The target is DUF1330 domain-containing protein, a bacterial protein.

Target sequence: MKAYWIALYKRIDSQENLKNYGAKVTGIIKSYGGKPLVRGGKFETLEGETYPRTVIWEFPNYEQAMKCHDSKEYQDGWAIARDTTERNLQIVEGFSTE

The binder is a nanobody, a single antibody domain that reaches its target mainly through three loops, CDR1 to CDR3. Its residues are numbered straight along the chain.

Starting nanobody: QVQLQESGGGLVQAGGSLRLSCAVSGSTFIPSDMDWYRQAPGKQRELVASLGEGDVTFYADSVKGRFTITRDNAKNTVYLQMNSLKPEDTAVYYCHAEFDYSKLGLPGRDYWGQGTQVTVSS

Modelled complex:
Amino acid sequence: MKAYWIALYKRIDSQENLKNYGAKVTGIIKSYGGKPLVRGGKFETLEGETYPRTVIWEFPNYEQAMKCHDSKEYQDGWAIARDTTERNLQIVEGFSTE
Amino acid sequence: QVQLQESGGGLVQAGGSLRLSCAVSGSTFIPSDMDWYRQAPGKQRELVASLGEGDVTFYADSVKGRFTITRDNAKNTVYLQMNSLKPEDTAVYYCHAEFDYSKLGLPGRDYWGQGTQVTVSS
Repeated sequence: MKAYWIALYKRIDSQENLKNYGAKVTGIIKSYGGKPLVRGGKFETLEGETYPRTVIWEFPNYEQAMKCHDSKEYQDGWAIARDTTERNLQIVEGFSTE
Repeated sequence: QVQLQESGGGLVQAGGSLRLSCAVSGSTFIPSDMDWYRQAPGKQRELVASLGEGDVTFYADSVKGRFTITRDNAKNTVYLQMNSLKPEDTAVYYCHAEFDYSKLGLPGRDYWGQGTQVTVSS
């Protein structure tokens, strides 16, 4: 089953750090089979708190998404933005409709 | 209409070199990301090299030090220089491009080339 990496950004203190993080990790995420579905696209908050940026990656399965997140390479990349960014990041297994 | 056209594939002896090209037509925009993937018979498609924003590169461990990805924005073309080729590099190589249209208020989009065969004989 596909899995989804869902990042809801609450606060971004440095657009440059976030940009450098993104540039560093995009190839890493793709190497684990990640496919971008949402990268900060147009949004409307219809209920609840607003998140200024949403990012969703689709992975071939839950294990690959977790391996990507836990990899040294990814975590080194995240460190670029970690101290200037607040986000919720969740990996969620998809729904099978077969 | 955006199209990606790979060229430069072929048959080469082990230890040899090839240079793949991927020309992007049908757009005046420069892709935000350009990637090379490959697929060997009976295997899943895998990322070989990626060139993203700021010319940041990524290489699969199996090709590091042997392959180099570059781009020429004036020609809207990405290249893959493949040196010290091994039989296990035999695969169809696919060019992939992502366009970030967010400054225009439009959804991003990706495109794939048709693929070019690389065969490395022992």

Everything said here about structure or binding is computed, read from predicted models of the interface and not from experiments.

## F58H

F58 sits in CDR2, where its ring lies against G27, I28 and S31 on a helical part of the target. The edit swaps it for histidine, a smaller and more polar ring. If the F58H variant were made, would it lose grip on the target?

No, its grip is predicted to tighten, so H58 joins the baseline. H58 still rests on G27 and I28, and now hydrogen-bonds to S31. A likely reason is that histidine keeps a flat ring for the helix while offering the serine a polar partner.

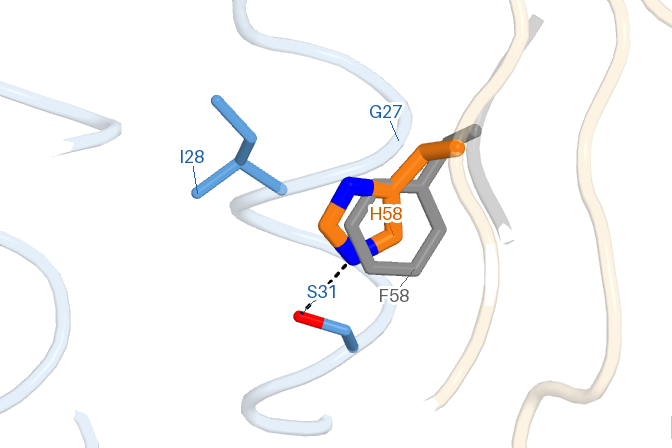
F58H in close-up, with the old side chain in gray, the new one in orange and the target's G27, I28 and S31 in blue. Dashes in these pictures mark polar contacts in a single prediction; some don't hold up in repeat predictions, and the text doesn't count them.

## E98L

E98, in CDR3, forms salt bridges with two positively charged target residues, K30 and R39. Leucine is greasy and uncharged. True or false: the E98L variant would outperform the baseline in binding the target?

False; the two are predicted to come out about even, and E98 stays. L98 only grazes P36 and R39, but the binder's D33 and D100 now form salt bridges with R39, and the S102 side chain hydrogen-bonds to R39's backbone. These new polar contacts may make up for the lost charge.

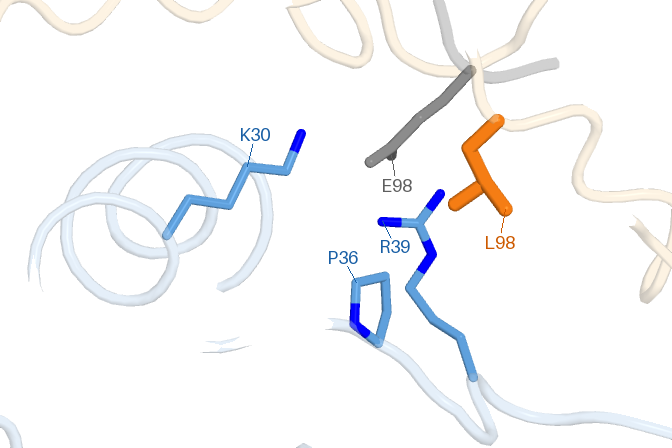
E98L beside the target's K30, P36 and R39.

## E98W

The same glutamate, with the same two salt bridges, is now replaced by tryptophan, which is uncharged like leucine but much larger. How does E98W look for binding?

Poor: predicted binding deteriorates sharply, and the edit is dropped. W98 does lie against P36 and R39, and D33 again pairs with R39. Since leucine also removes the charge without such a penalty, tryptophan's bulk is the likelier problem.

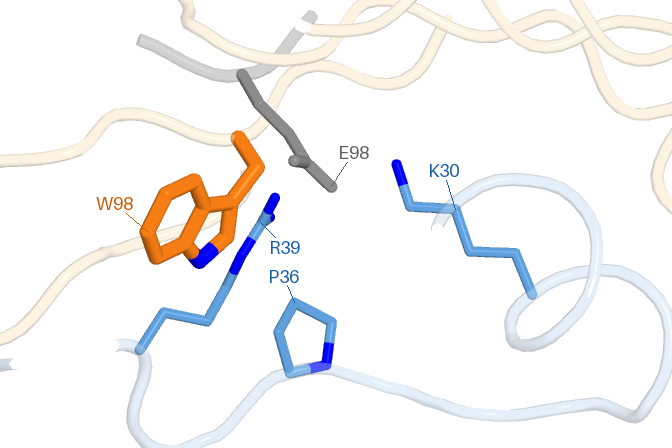
E98W beside the target's K30, P36 and R39.

## D110E

D110 lies near the end of CDR3 and has no lasting contact with the target. Glutamate keeps the negative charge and adds a little length. If the D110E variant were made, would it lose grip on the target?

No, its grip is predicted to stay about the same, and the baseline keeps D110. E110 finds no lasting contact either. A modest change this far from the target probably has little to act on.

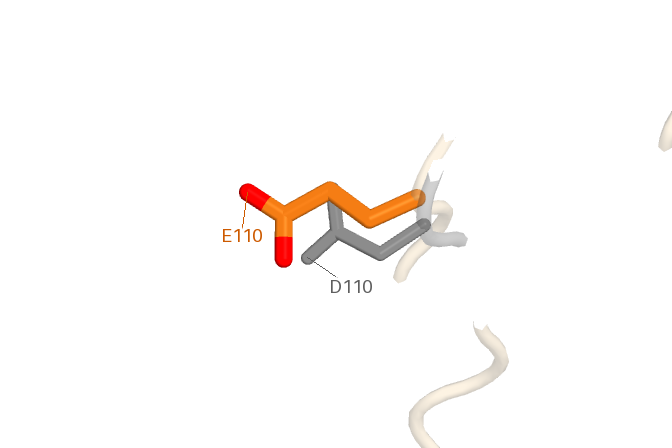
D110E in close-up, with no target residue near enough to be drawn.

## G54L

G54 is in CDR2. With no side chain beyond a hydrogen, it makes no steady contact with the target. Leucine puts a greasy side chain there. True or false: the G54L variant would outperform the baseline in binding the target?

True, the model expects it to outperform, and L54 is carried forward with H58. L54 settles against K19 and A23 on the target. The gain plausibly comes from nonpolar surface covering the alanine and the carbon-rich part of the lysine, where glycine offered nothing.

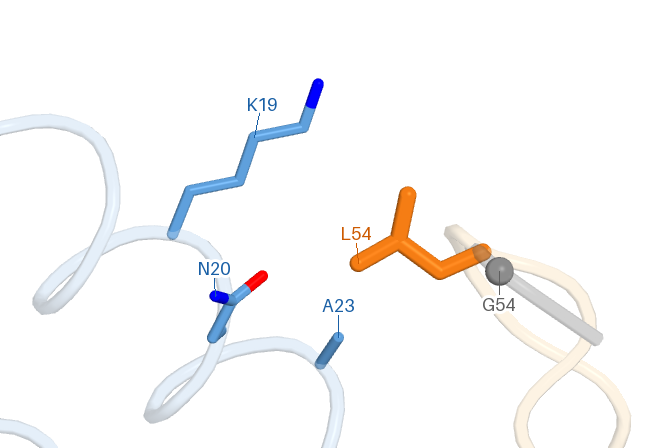
G54L beside the target's K19, N20 and A23.

## E98W, with L54 in place

Tryptophan at 98 comes up again, this time on a baseline that carries both H58 and L54. E98 still pairs with the target's K30 and R39. How does E98W look for binding now?

Poor again; binding is predicted to worsen by a wide margin, and E98 remains. W98 covers P36 and R39 as before, D33 bridges to R39, and D35 rests against K30. The improved CDR2 does not rescue the edit, which fits the idea that this spot has little tolerance for a large ring.

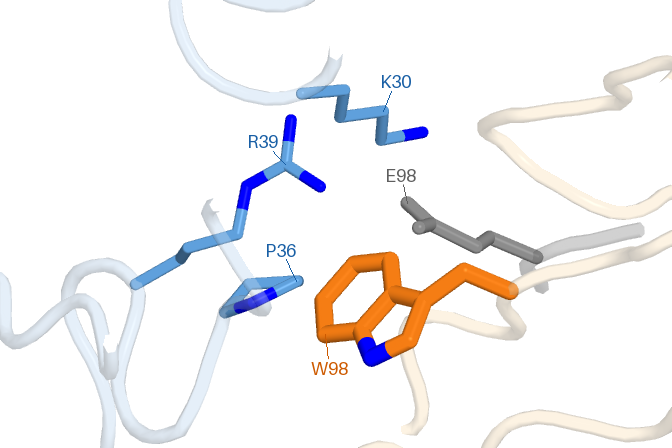
E98W on the newer baseline, beside the target's K30, P36 and R39.

## D33E

D33, in CDR1, forms a salt bridge with the target's K30. Glutamate carries the same charge on a longer side chain. If the D33E variant were made, would it lose grip on the target?

No, its grip is modelled as about the same, so D33 is kept. E33 forms the same salt bridge with K30. With the charge pairing preserved, the extra length seems to matter little here.

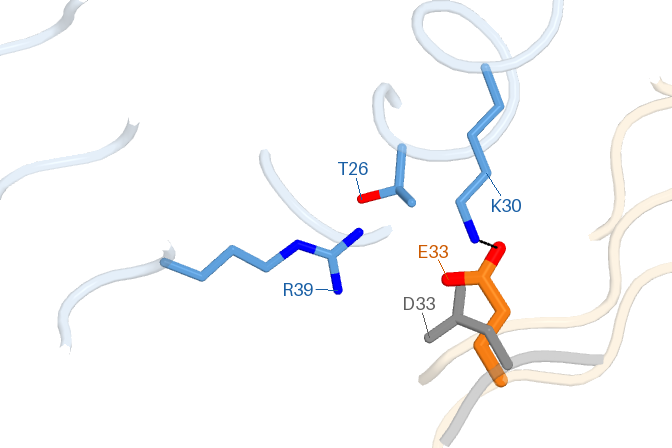
D33E beside the target's T26, K30 and R39.

## S50H

S50 opens the CDR2 stretch that faces the target, and its small side chain just grazes G27. Histidine brings a ring to the same place. True or false: the S50H variant would outperform the baseline in binding the target?

True, it is predicted to outperform, and H50 joins H58 and L54 in the baseline. H50 now lies against both T26 and G27. The larger aromatic side chain probably fills space that serine leaves open.

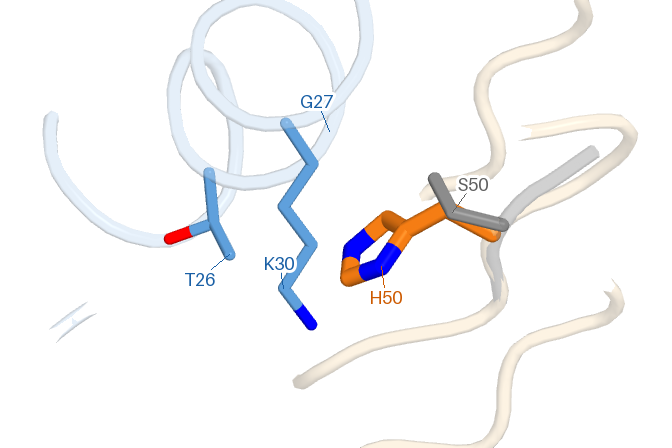
S50H beside the target's T26, G27 and K30.

## E53G

In the starting design, CDR2's E53 paired with the target's K19. In the current baseline it merely brushes A23. Glycine removes the side chain altogether. How does E53G look for binding?

Unremarkable, with predicted binding about unchanged, and E53 stays. G53 also just brushes A23. The glutamate was contributing little contact by this point, which may be why its loss goes almost unnoticed.

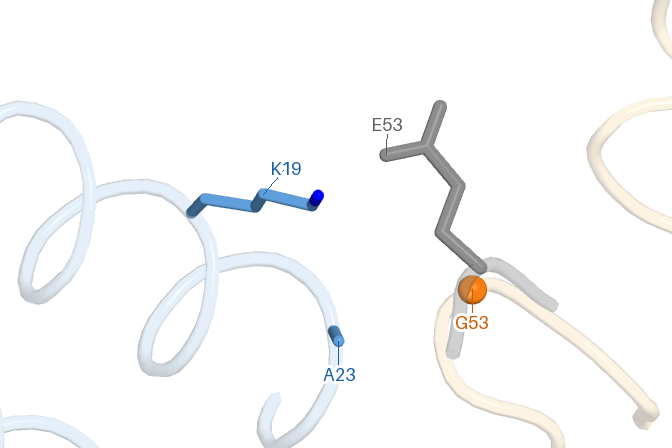
E53G beside the target's K19 and A23.

## V56I

V56, also in CDR2, nestles against the target's A23. Isoleucine is just as greasy and slightly larger. If the V56I variant were made, would it lose grip on the target?

No, its grip is expected to stay about the same, so V56 is retained. I56 touches K24 as well as A23, but the neighboring L54 gives up its contact with N20. The small gain and the small loss may offset each other.

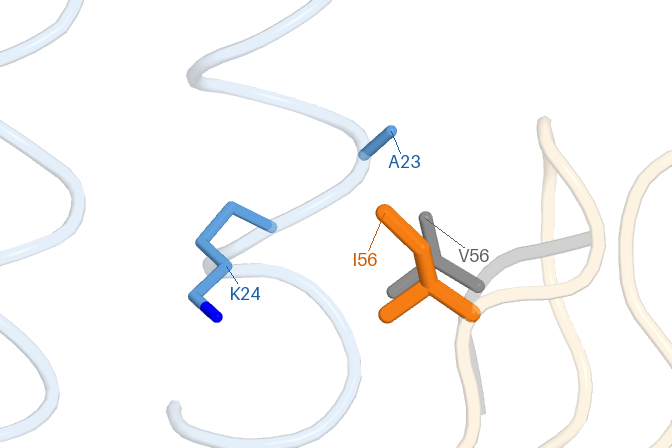
V56I beside the target's A23 and K24.

## H50Q

H50, one of the residues brought in earlier, rests on T26 and G27. Glutamine is also polar, but it has a flexible chain in place of a ring. True or false: the H50Q variant would outperform the baseline in binding the target?

False, it is predicted to underperform, and H50 holds its place. Q50 keeps G27 but loses T26, while H58 picks up a contact with S31. The flat ring seems to suit this surface better than a flexible polar chain.

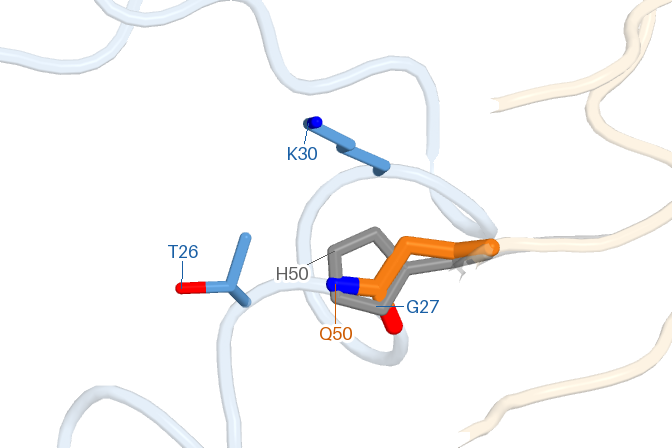
H50Q beside the target's T26, G27 and K30.

## D33W

D33 forms its salt bridge with K30, and here the acid gives way to a large, uncharged ring. How does D33W look for binding?

Poor; predicted binding deteriorates, and D33 stays. W33 lies against K30 without pairing with its charge, and E98 loses its own salt bridge to that lysine. Tryptophan's size may disturb the neighboring acid as well as removing one.

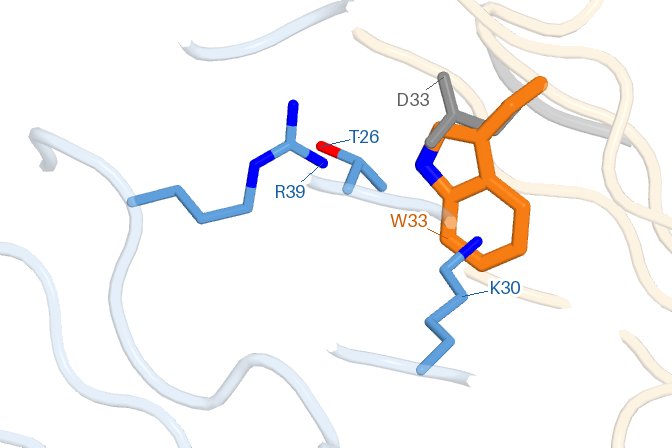
D33W beside the target's T26, K30 and R39.

## H50D

H50 touches T26 and G27, with the positively charged K30 nearby. Aspartate is smaller and negatively charged. If the H50D variant were made, would it lose grip on the target?

Yes, its grip is predicted to loosen, and the baseline keeps H50. D50 does form a salt bridge with K30 and stays against G27, but T26 is lost. K30 already has acidic partners in the binder, so one more charge may be worth less than the ring it replaces.

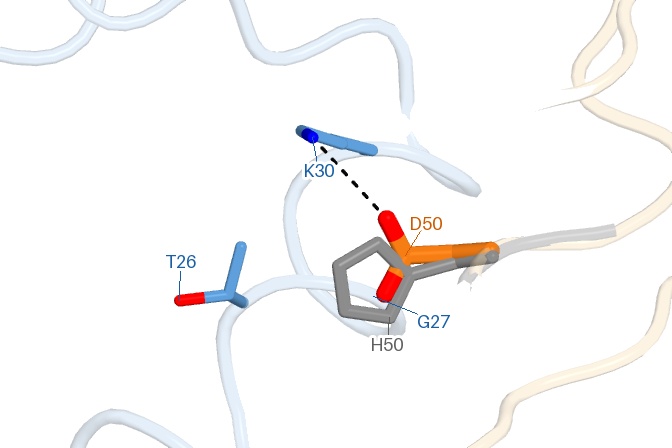
H50D beside the target's T26, G27 and K30.

## E53T

E53 still only skims A23. Threonine is shorter, uncharged and mildly polar. True or false: the E53T variant would outperform the baseline in binding the target?

False; the model puts the two about level, and E53 is kept. T53 skims A23 in the same way. As with glycine, there was little contact to lose.

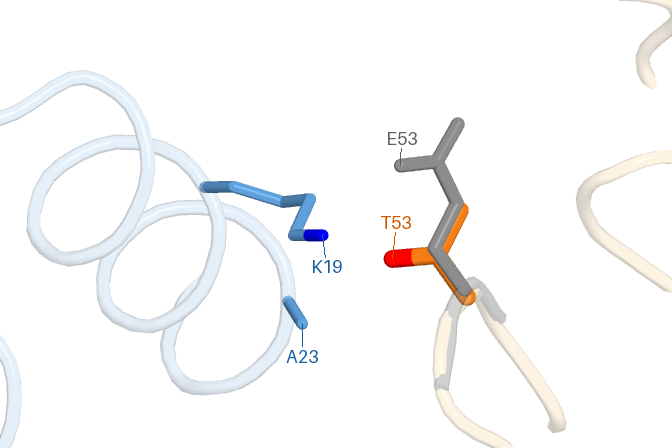
E53T beside the target's K19 and A23.

## V56A

V56 is in contact with A23, and alanine trims it to a single methyl group. How does V56A look for binding?

Unremarkable, with binding predicted to be about the same, so V56 remains. A56 makes only a light contact with A23. Neither the larger isoleucine nor the smaller alanine shifts the result much, which suggests that this spot is forgiving about size.

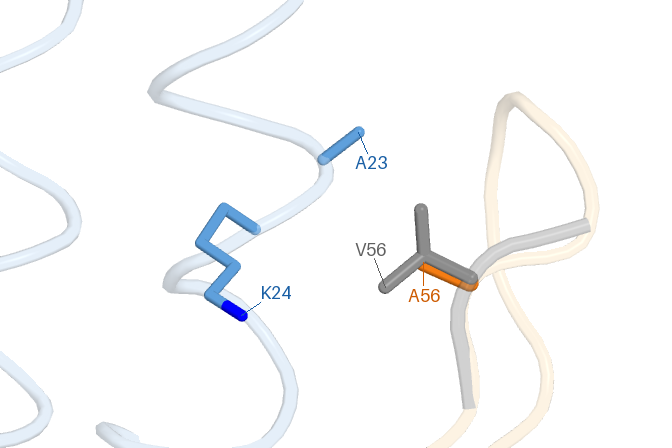
V56A beside the target's A23 and K24.

## D33H

D33 pairs with K30, while histidine gives up the negative charge for a medium-sized polar ring. If the D33H variant were made, would it lose grip on the target?

No, its grip is modelled as about the same, and D33 is kept. H33 touches T26, K30 and R39 only lightly. Losing this one salt bridge is evidently tolerated, so the trouble with tryptophan here probably owes more to its bulk.

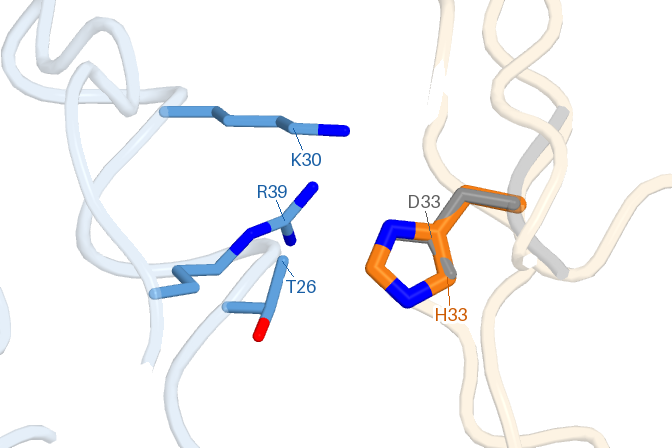
D33H beside the target's T26, K30 and R39.

## D35W

D35, also in CDR1, forms a second salt bridge with K30. Tryptophan swaps this compact acid for a large, uncharged ring. True or false: the D35W variant would outperform the baseline in binding the target?

False, it is predicted to underperform badly, and D35 stays. The model does not settle on a reliable position for W35, so its contacts cannot be read. Lost charge and added bulk are both plausible causes.

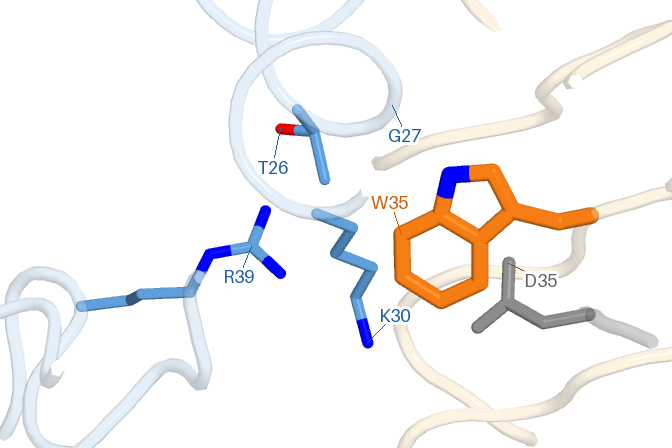
D35W beside the target's T26, G27, K30 and R39.

## D35E

The same aspartate, with its salt bridge to K30, now becomes glutamate, which keeps the charge and adds length. How does D35E look for binding?

Poor, as binding is predicted to weaken, and D35 is retained. E35 still pairs with K30 and lies against it, but D33 loses its own salt bridge there. The longer acid may crowd its neighbor.

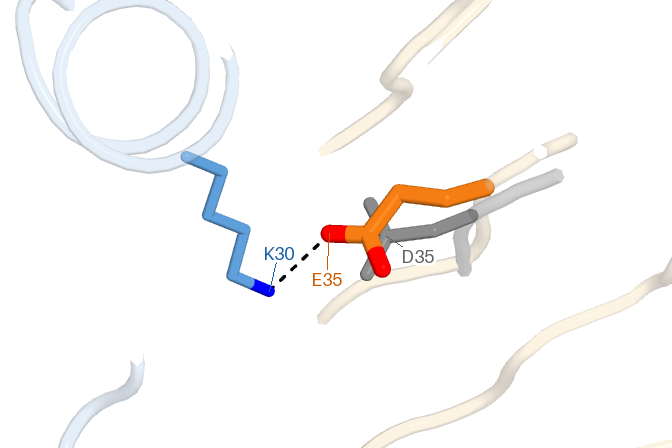
D35E beside the target's K30.

## What this target wants from a binder

The best design overall is the starting nanobody with F58H/G54L/S50H, and it is predicted to bind far better than the start.

Final nanobody: QVQLQESGGGLVQAGGSLRLSCAVSGSTFIPSDMDWYRQAPGKQRELVAHLGELDVTHYADSVKGRFTITRDNAKNTVYLQMNSLKPEDTAVYYCHAEFDYSKLGLPGRDYWGQGTQVTVSS

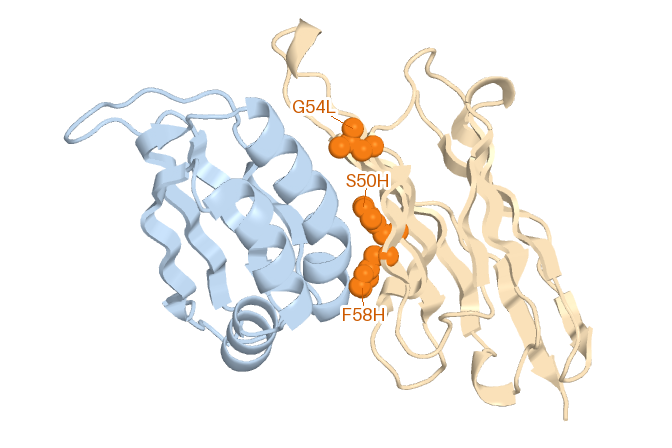
The whole final complex, with the target in pale blue, the binder in pale orange and the side chains that differ from the start as orange spheres.

The predictions favor a CDR2 that lays rings and greasy side chains along the target's helical surface. Position 50 wants histidine, which beats serine, glutamine and aspartate. Histidine also beats phenylalanine at 58, where it can hydrogen-bond to S31. Leucine at 54 beats glycine by covering K19 and A23. Position 56 accepts small or medium greasy side chains, and 53 seems to matter little.

The other half of the interface is acidic and gathers around K30 and R39. Position 35 is the strictest: it favors a short acid, and even glutamate costs binding. Position 33 is looser, with aspartate, glutamate and histidine about equal. At 98, glutamate and leucine come out level, so a charge there looks useful but not essential. L47, a framework residue resting on K30 and S31, was never varied, so its importance is open.

What to avoid is tryptophan at 33, 35 or 98, where it is predicted to hurt each time, most severely at 35 and 98. A new contact is also no guarantee of a gain: aspartate at 50 wins a salt bridge and is still predicted to bind less well.